# Side-chain substitutions in a nanobody directed at RuvC

A loop glycine, with no side chain to shield its backbone, was the most distinctive residue of a largely helical site on the crossover junction endodeoxyribonuclease RuvC from the Parcubacteria group.

Target sequence: MHVLAIDPGFGRMGVAVLESGLAHKIPHVSYSACITTNPKDALKDRLFSIGSELERIITAHSPQVLAIEKLFFAANQKTALSVAEARGVALYEAARQGLSIFEYTPLQIKTAVTGYGGAPKQQVADMVMKLVSFAPQKKNPSSRKIGDDEFDAIAIGITHLAYLHSYRQ

Starting nanobody: EVQLVESGGGLVQAGGSLRLFCAASGFTFDDYNMAWLRQAPGKRREWVALIWYFGVTVYADSVKDRFTISRDNAKNTVSLQMNSLKPEDTAIYFCARWNVAEYDLWGQGTQVTVSS

The predicted pose of the binder on its target:
């Protein structure tokens, strides 16, 4: 099972590909990145860039599932709309390539990773690093600088695999 | 029947150690995440530690480095080693099964009392 996990964003979108291991083995992160766009570019070009990069990732890693964070309303409507547009591109690319799509709330993600919903963000990040393994890299494991957006994407992927495992019981 | 049964509670002096056990029966133990929670008098039940079905552990900050959760899949048990105990650790300790959405099975609890 290969899961594409996305932490939606417009200027920065976290992505990760997780592989479920054999029974009772921790998941493996085979890919993670932060897709960025230049805020000075036109909207259509930024959205096209996001979609093109997601197409490349889906083609290269052949995931069966998209796991993506649900949007929640924020006070800044302008920022929320841009994130929704980028998220829509991600949903379109996943659907176009036949992925099953699953959505998770921030509370579901935090609870699945730490066992309770009140966990601080740092505890979530620390736990993510314990819950997955990474492919050995040539020099540095993924350059050793996994950003916040990548951690968030990995957490979403862990959440999906945990729910899938629980459902199958 | 599906159940969790805790044991190992008791009275201990501050600074001491105690080991709790939880015996599981009636379900495929190896497939489930397991947790310890506790409830002090007059307080809400709080999470203490979790162990994933694949062995990874996570702890509340208040017990980190003092408590160790572990599991023995051959014996269908989860245990909590508690070291450097403090009076504020006094509580009823519950074993629970975690299905990612909720704690869907609970033991009856075992009392831990830490005297100063």
């Amino acid at each position: 099972m290969h899961v594409l996990a996305i932490d939606p964003g417009f200027g920065r979108m976290g992505v990760a590909v997780l592989e479920s291991g054999l029974a009772h083995k921790i998941p493996h992160v085979s890919y993670s990145a932060c897709i960025t766009t230049n805020p000075k570019d036109a909207l259509k070009d930024r959205l096209f860039s996001i979609g093109s990069e997601l197409e490349r990732i889906i083609t290269a890693h052949s995931p069966q599932v998209l796991a993506i964070e649900k949007l929640f309303f924020a006070a800044n409507q302008k920022t929320a709309l841009s994130v929704a547009e980028a998220r829509g591109v991600a949903l379109y690319e996943a659907a176009r390539q036949g992925l099953s799509i699953f959505e998770y709330t921030p509370l579901q993600i935090k609870t699945a990773v730490t066992g309770y919903g009140g966990a601080p963000k740092q505890q979530v990040a620390d736990m993510v690093m314990k819950l997955v393994s990474f492919a050995p890299q040539k020099k540095n494991p993924s350059s050793r600088k996994i950003g916040d957006d990548e951690f968030d994407a990995i957490a979403i992927g862990i959440t999906h695999l945990a729910y899938l495992h629980s459902y199958r019981q | 029947e599906v159940q969790l049964v805790e044991s190992g509670g008791g009275l201990v002096q501050a600074g001491g150690s105690l080991r709790l056990f939880c015996a599981a029966s009636g379900f495929t133990f190896d497939d489930y995440n397991m947790a310890w929670l506790r409830q002090a008098p007059g307080k809400r039940r709080e999470w203490v530690a979790l162990i994933w079905y694949f062995g990874v552990t996570v702890y509340a900050d208040s017990v980190k480095d003092r408590f160790t959760i572990s599991r023995d899949n051959a014996k269908n048990t989860v245990s909590l080693q508690m070291n450097s105990l403090k009076p504020e650790d006094t509580a009823i300790y519950f074993c629970a099964r975690w299905n990612v959405a909720e704690y869907d099975l609970w033991g009856q609890g075992t009392q831990v009392t830490v005297s100063s």

Every structure and every verdict on binding came from prediction, not measurement. Numbering is sequential along each chain and follows no antibody scheme.

## Asp30→Ser, Trp52→Phe and Val100→Ile

The mutant combining Asp30→Ser, Trp52→Phe and Val100→Ile ranked lower than the starting design. Originally, the backbone of Asp30 in CDR1 hydrogen-bonded to target His24. Trp52 in CDR2 lay against target Ala112, Val113, Leu131 and Ala162, and Val100 in CDR3 against target Ala112, Ala162 and Tyr163. The mutant could not be placed reliably, and no single substitution could be blamed.

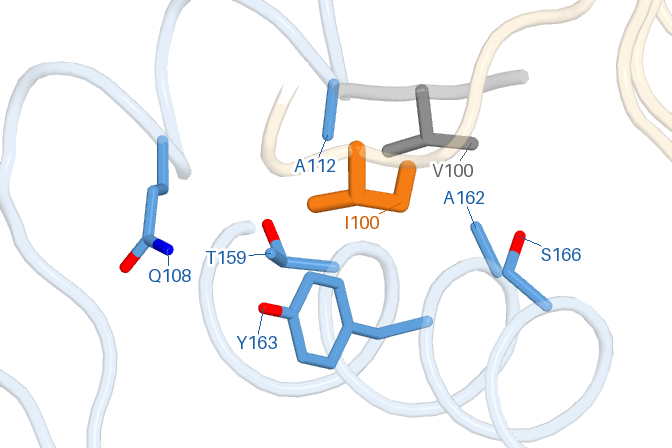
Val100→Ile near target Ala112, Ala162 and Tyr163, with the old side chain gray, the new one orange and target residues blue. Dashes in these pictures mark polar contacts in a single prediction; the text counts only contacts that most of the models share.

## Trp98→Phe

Trp98→Phe was expected to reduce affinity. This CDR3 tryptophan rested on target Thr111 and the loop glycine, Gly115. A broad indole can cover exposed backbone, and the smaller ring may have covered too little, although no dependable structure confirmed this.

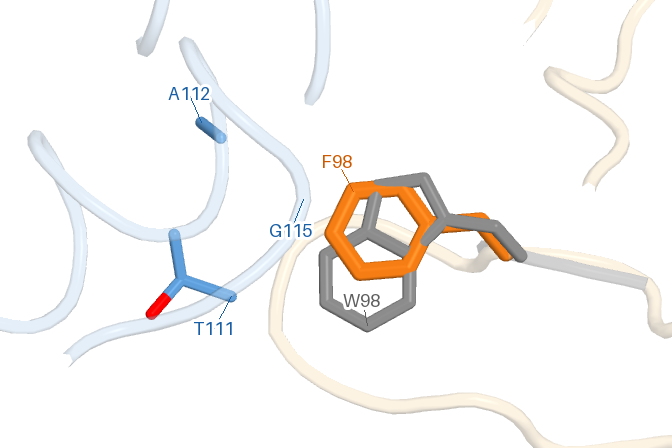
Trp98→Phe beside target Thr111, Ala112 and Gly115.

## Phe29→Val, Trp52→Phe and Val100→Ile

With Phe29→Val, Trp52→Phe and Val100→Ile, the nanobody was less likely to bind, by the model. Phe29 in CDR1 had no lasting contact with the target, whereas the other substitutions both reshaped the packing around target Ala112 and Ala162. The new arrangement remained uncertain.

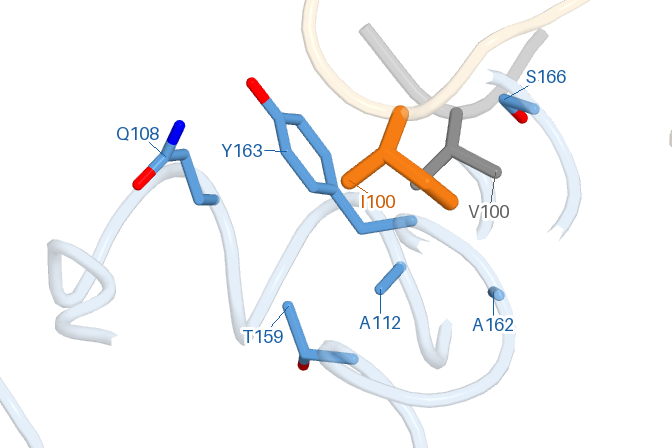
Val100→Ile among target Gln108, Ala112, Ala162 and Tyr163.

## Trp52→Phe and Val100→Ile

The pair Trp52→Phe and Val100→Ile also ranked below the starting design and lacked a reliable pose. No CDR1 change was therefore needed for a loss. Both substitutions kept the side chains hydrophobic, which suggested a problem of size or shape at one or both positions.

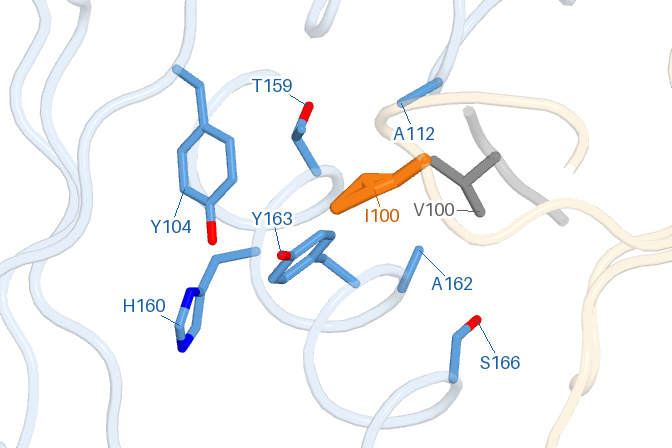
Val100→Ile with target Ala112, Thr159, Ala162 and Tyr163.

## Tyr53→Ser

Predicted affinity fell with Tyr53→Ser. The CDR2 tyrosine had leaned against target His24 and His165, and serine was probably too short to replace its ring. The mutant's own contacts were unresolved, and the starting design remained the running best.

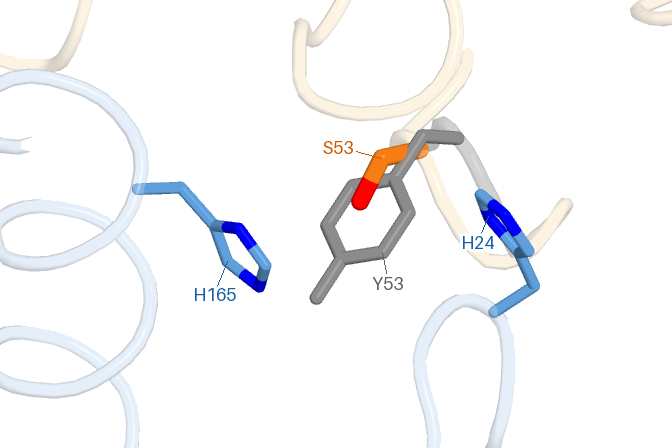
Tyr53→Ser near target His24 and His165.

## Phe29→Val, Val56→Thr and Ala101→Asp

Together, Phe29→Val, Val56→Thr and Ala101→Asp ranked higher, and this mutant became the running best. Val29 still made no steady contact. Thr56 in CDR2, shaped like valine but bearing a hydroxyl, kept the packing against target Lys130 and Leu131, while Asp101 in CDR3 only grazed target Thr111 and Tyr163.

Elsewhere, binder Asn99 now hydrogen-bonded to target Ser166 through its side chain instead of its backbone. Binder Trp52 lost contact with target Ala162, as did binder Val100 with target Ala112. These changes did not clearly explain the gain.

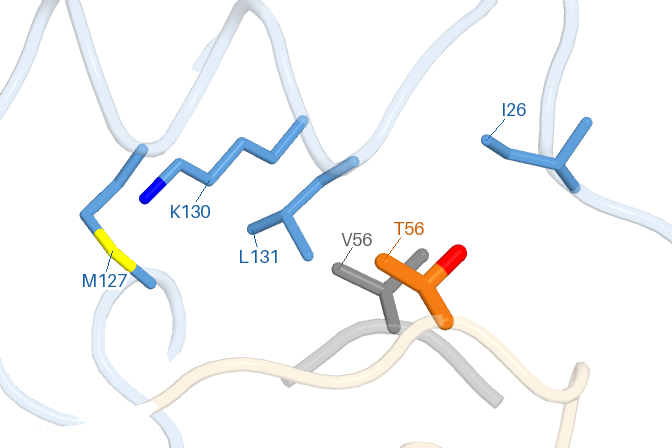
Val56→Thr beside target Ile26, Met127, Lys130 and Leu131.

## Asp101→Ser and Tyr103→Phe

Adding Asp101→Ser and Tyr103→Phe was expected to reduce affinity greatly. In the running best, Asp101 only brushed the target, and Tyr103 in CDR3 lightly touched target Gly115. Removing a carboxylate and a hydroxyl may have cost polar interactions, but such faint contacts did not account for the size of the drop.

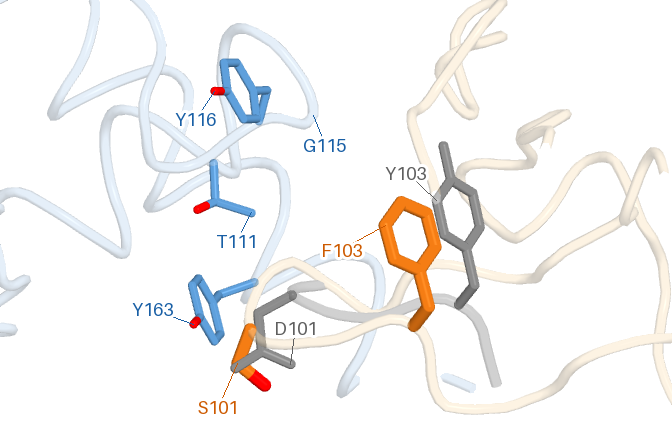
Asp101→Ser and Tyr103→Phe near target Thr111, Gly115, Tyr116 and Tyr163.

## Trp98→Phe and Asn99→Tyr

The model judged the mutant with Trp98→Phe and Asn99→Tyr less likely to bind. It gave up both the indole over target Thr111 and Gly115 and the amide that bonded to target Ser166, and no trustworthy pose emerged. Since Trp98→Phe had already been unfavorable alone, the effect of Tyr99 was unclear.

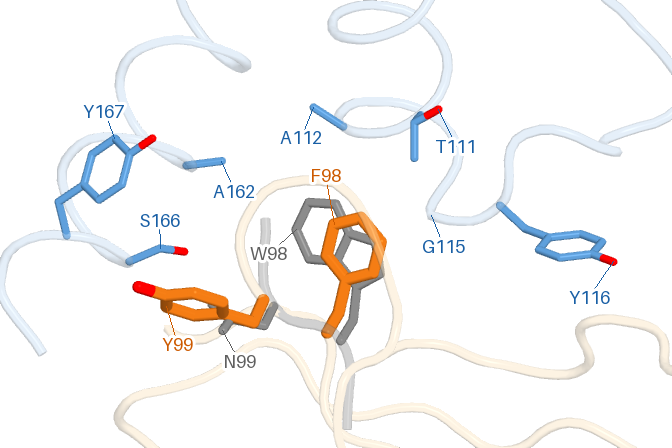
Trp98→Phe and Asn99→Tyr with target Thr111, Gly115 and Ser166.

## Asp30→Gln, Leu50→Ser and Trp98→Thr

Asp30→Gln, Leu50→Ser and Trp98→Thr together ranked far lower. Asp30 had bonded through its backbone to target His24, and Leu50 in CDR2 had skimmed target Thr114 and Gly115. Losing the Trp98 ring over target Thr111 and Gly115 was a plausible cause, though it was not isolated and the new contacts were unknown.

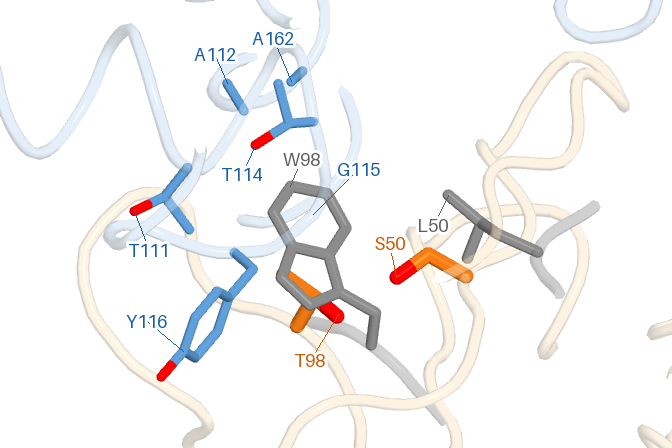
Trp98→Thr and Leu50→Ser near target Thr111, Thr114 and Gly115.

## Asp30→Ser and Trp52→Phe

Asp30→Ser with Trp52→Phe was expected to enhance affinity, and both were carried forward. Ser30 lost the backbone hydrogen bond and scarcely reached target His24. Where Trp52 had met target Ala112, Leu131 and Ile158, Phe52 met Tyr116, Leu131 and Ala162.

The nanobody also shifted. Its Trp47 and Leu50 gained packing against target Gly117 and Tyr116, respectively, and its Tyr53 bonded to the backbone of target Leu161. Binder Phe54 left target Lys25 and Ile26, and binder Thr56 left target Lys130. The smaller ring may have allowed this reseating, but neither substitution was tested alone.

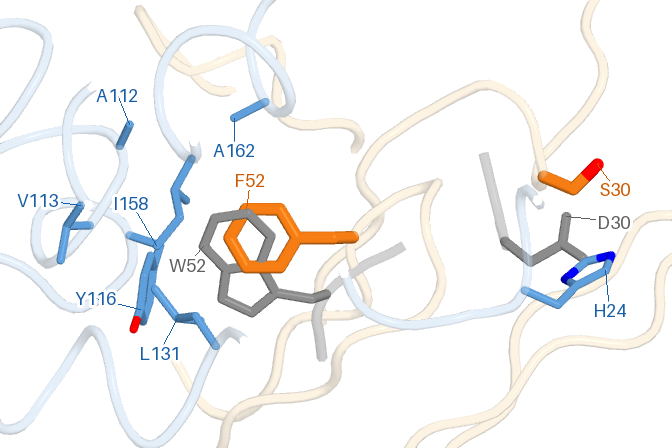
Trp52→Phe and Asp30→Ser with target His24, Tyr116, Leu131 and Ala162.

## Trp98→Leu, Asp101→Met and Tyr103→Ile

By the model, Trp98→Leu, Asp101→Met and Tyr103→Ile made binding much less likely. In the new running best, Trp98 covered target Thr111, Ala112 and Tyr116, Asp101 hydrogen-bonded to target Tyr163, and Tyr103 bonded to the backbone of target Tyr116. The nonpolar replacements presumably supplied neither the flat surface nor the hydrogen bonds, and the mutant found no convincing placement.

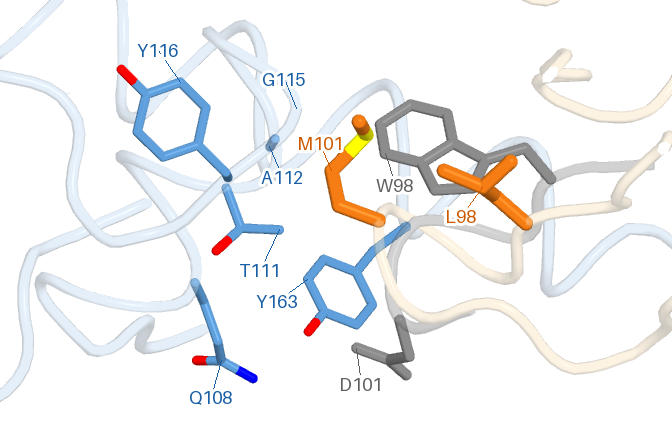
Asp101→Met and Trp98→Leu near target Thr111, Ala112, Tyr116 and Tyr163.

## Val100→Ile

On its own, Val100→Ile ranked far below the running best. Valine fitted among target Ala112, Ala162 and Tyr163, where an extra carbon may have caused crowding, although the mutant gave no reliable pose. This suggested that Ile100 had also burdened the earlier Trp52→Phe mutants, albeit in a different background.

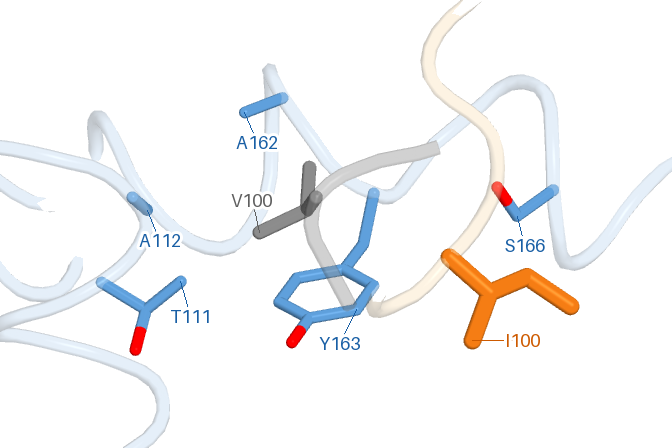
Val100→Ile laid onto the earlier design's pose, beside target Ala112, Ala162 and Tyr163.

## Trp98→Tyr and Val100→Leu

A large reduction in affinity was predicted for Trp98→Tyr with Val100→Leu. Tyrosine offered a smaller ring to target Thr111, Ala112 and Tyr116, while leucine brought more bulk to the position facing target Ala162 and Tyr163. Either could have disturbed the fit, which remained unresolved.

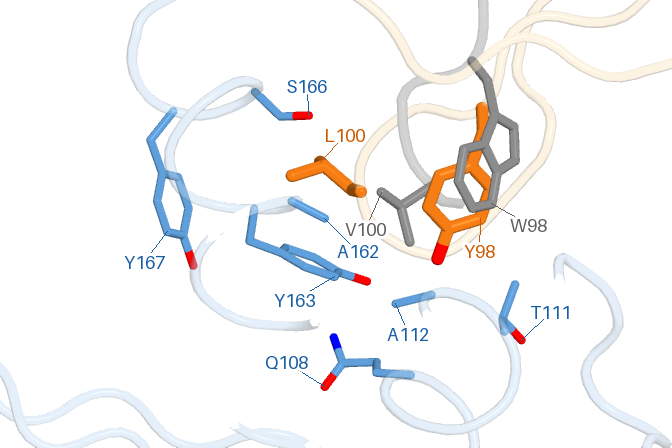
Trp98→Tyr and Val100→Leu among target Thr111, Ala112, Ala162 and Tyr163.

## Tyr32→Val, Tyr53→Ile and Val58→Ile

The mutant carrying Tyr32→Val, Tyr53→Ile and Val58→Ile ranked much lower. Tyr32 had touched target Gln169, Tyr53 had packed against target Leu161 and bonded to its backbone, and Val58 had met target Tyr116. Losing the tyrosines' reach and hydrogen bonding was a possible explanation, but no dependable structure showed which change mattered.

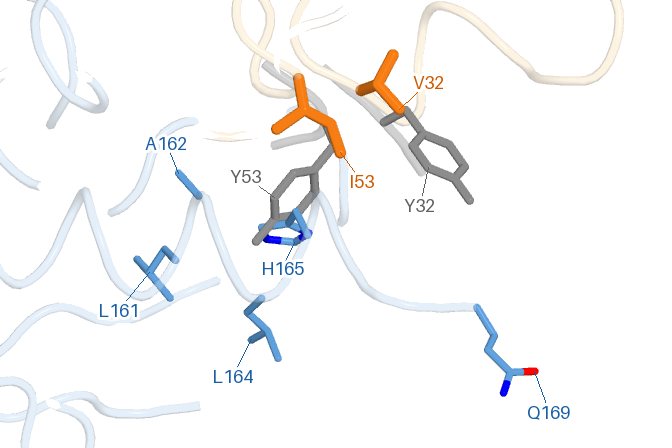
Tyr53→Ile and Tyr32→Val near target Leu161, His165 and Gln169.

## Glu102→Gly

Glu102→Gly made the nanobody far more likely to bind, by the model, and entered the running best. The CDR3 glutamate had no steady target contact, and glycine merely grazed target Thr111, so direct contacts did not explain the gain.

The pose moved again. Framework Trp47 left target Tyr116 and Gly117 to lie against Gly115 and hydrogen-bond to the backbone of Thr114. Binder Phe52 gained target Met127, and binder Leu50 lost target Tyr116. Glycine's backbone freedom, or the removal of a negative charge beside Asp101, may have let the loop settle differently.

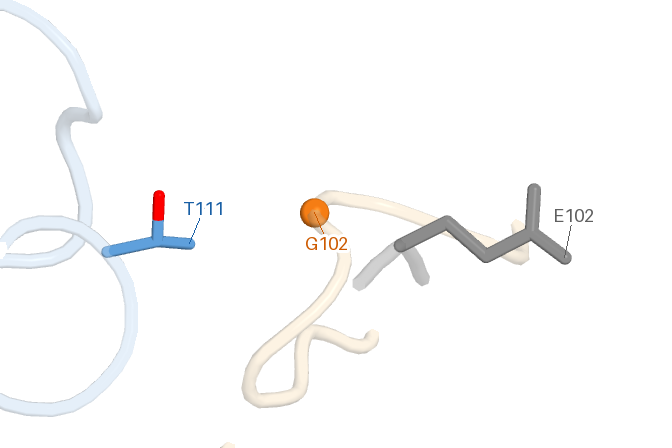
Glu102→Gly beside target Thr111.

## Asn33→Thr, Asp101→Gly and Tyr103→Lys

Asn33→Thr, Asp101→Gly and Tyr103→Lys were jointly expected to reduce affinity sharply. Asn33 in CDR1 had only brushed target Ala112 and Ala162. Asp101, however, now hydrogen-bonded to target Gln108 and Tyr167, and Tyr103 lay on target Gly115 and bonded to its backbone. Losing these CDR3 interactions was the likelier cause, though the mutant could not be positioned with confidence.

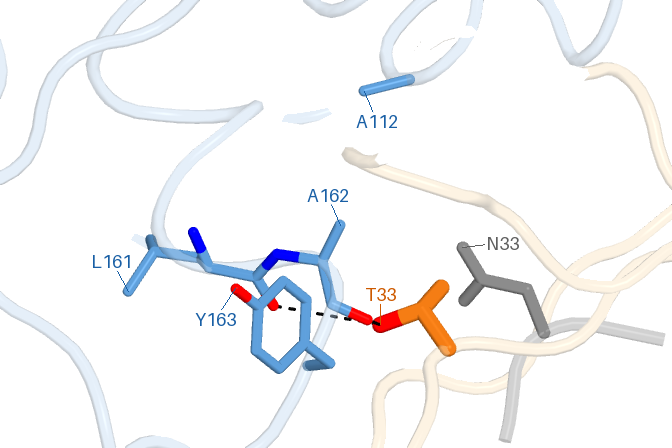
Asn33→Thr near target Ala112, Leu161, Ala162 and Tyr163.

## Tyr103→Leu

Tyr103→Leu alone ranked far lower. Leucine made no lasting target contact, forfeiting both the packing and the hydrogen bond at target Gly115. Binder Val100 also lost target Ala112, while binder Trp47 regained target Tyr116. Hydrophobicity alone apparently did not suit the exposed glycine backbone, which could engage both a flat ring and a hydroxyl.

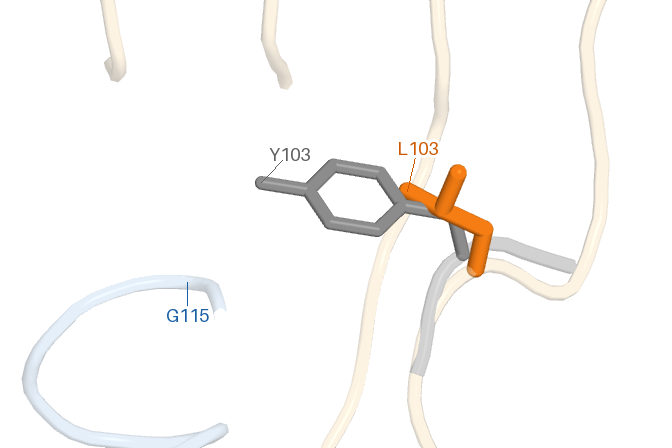
Tyr103→Leu beside target Gly115.

## Asp31→Asn

Asp31→Asn left predicted affinity essentially unchanged and was not carried forward. The backbone hydrogen bond of this CDR1 residue moved from target His165 to Gln169, against which Asn31 also packed, and binder Asn99 gained contact with target Tyr167. The negative charge therefore seemed dispensable.

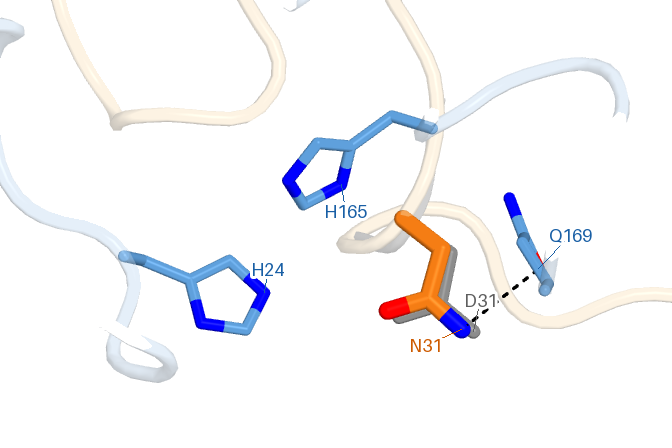
Asp31→Asn near target His24, His165 and Gln169.

## The resulting design and the preferences of the site

The best design overall carried Phe29→Val, Asp30→Ser, Trp52→Phe, Val56→Thr, Ala101→Asp and Glu102→Gly. It ranked far above the start, and its interface was predicted with confidence.

Final sequence: EVQLVESGGGLVQAGGSLRLFCAASGFTVSDYNMAWLRQAPGKRREWVALIFYFGTTVYADSVKDRFTISRDNAKNTVSLQMNSLKPEDTAIYFCARWNVDGYDLWGQGTQVTVSS

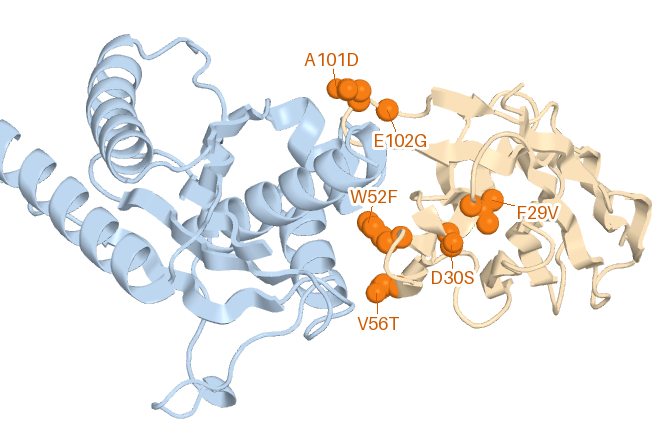
The whole final complex, with the target pale blue, the binder pale orange and side chains that differ from the start as orange spheres.

The predictions favored an interface carried by CDR3 and supported by CDR2. In CDR3, they preferred the broad ring of Trp98 over target Thr111, Ala112 and Gly115, and a compact Val100 among target Gln108, Ala112, Thr159, Ala162 and Tyr163. They also favored glycine at binder position 102 and a tyrosine at 103 to cover and hydrogen-bond to target Gly115. Asp101 supplied a hydrogen-bond acceptor for target Gln108 and Tyr167, although its contribution was never isolated.

In CDR2, the favored design set Phe52, Phe54, Thr56 and Val58 against the largely hydrophobic surface around target Met127 and Leu131, with the ring of Tyr53 on target His165. Framework Trp47 added a hydrogen bond to the target loop backbone, while binder positions 29 to 31 tolerated some change. The predictions argued against smaller side chains at binder positions 53 and 98, bulkier ones at 100, and an aliphatic replacement for Tyr103.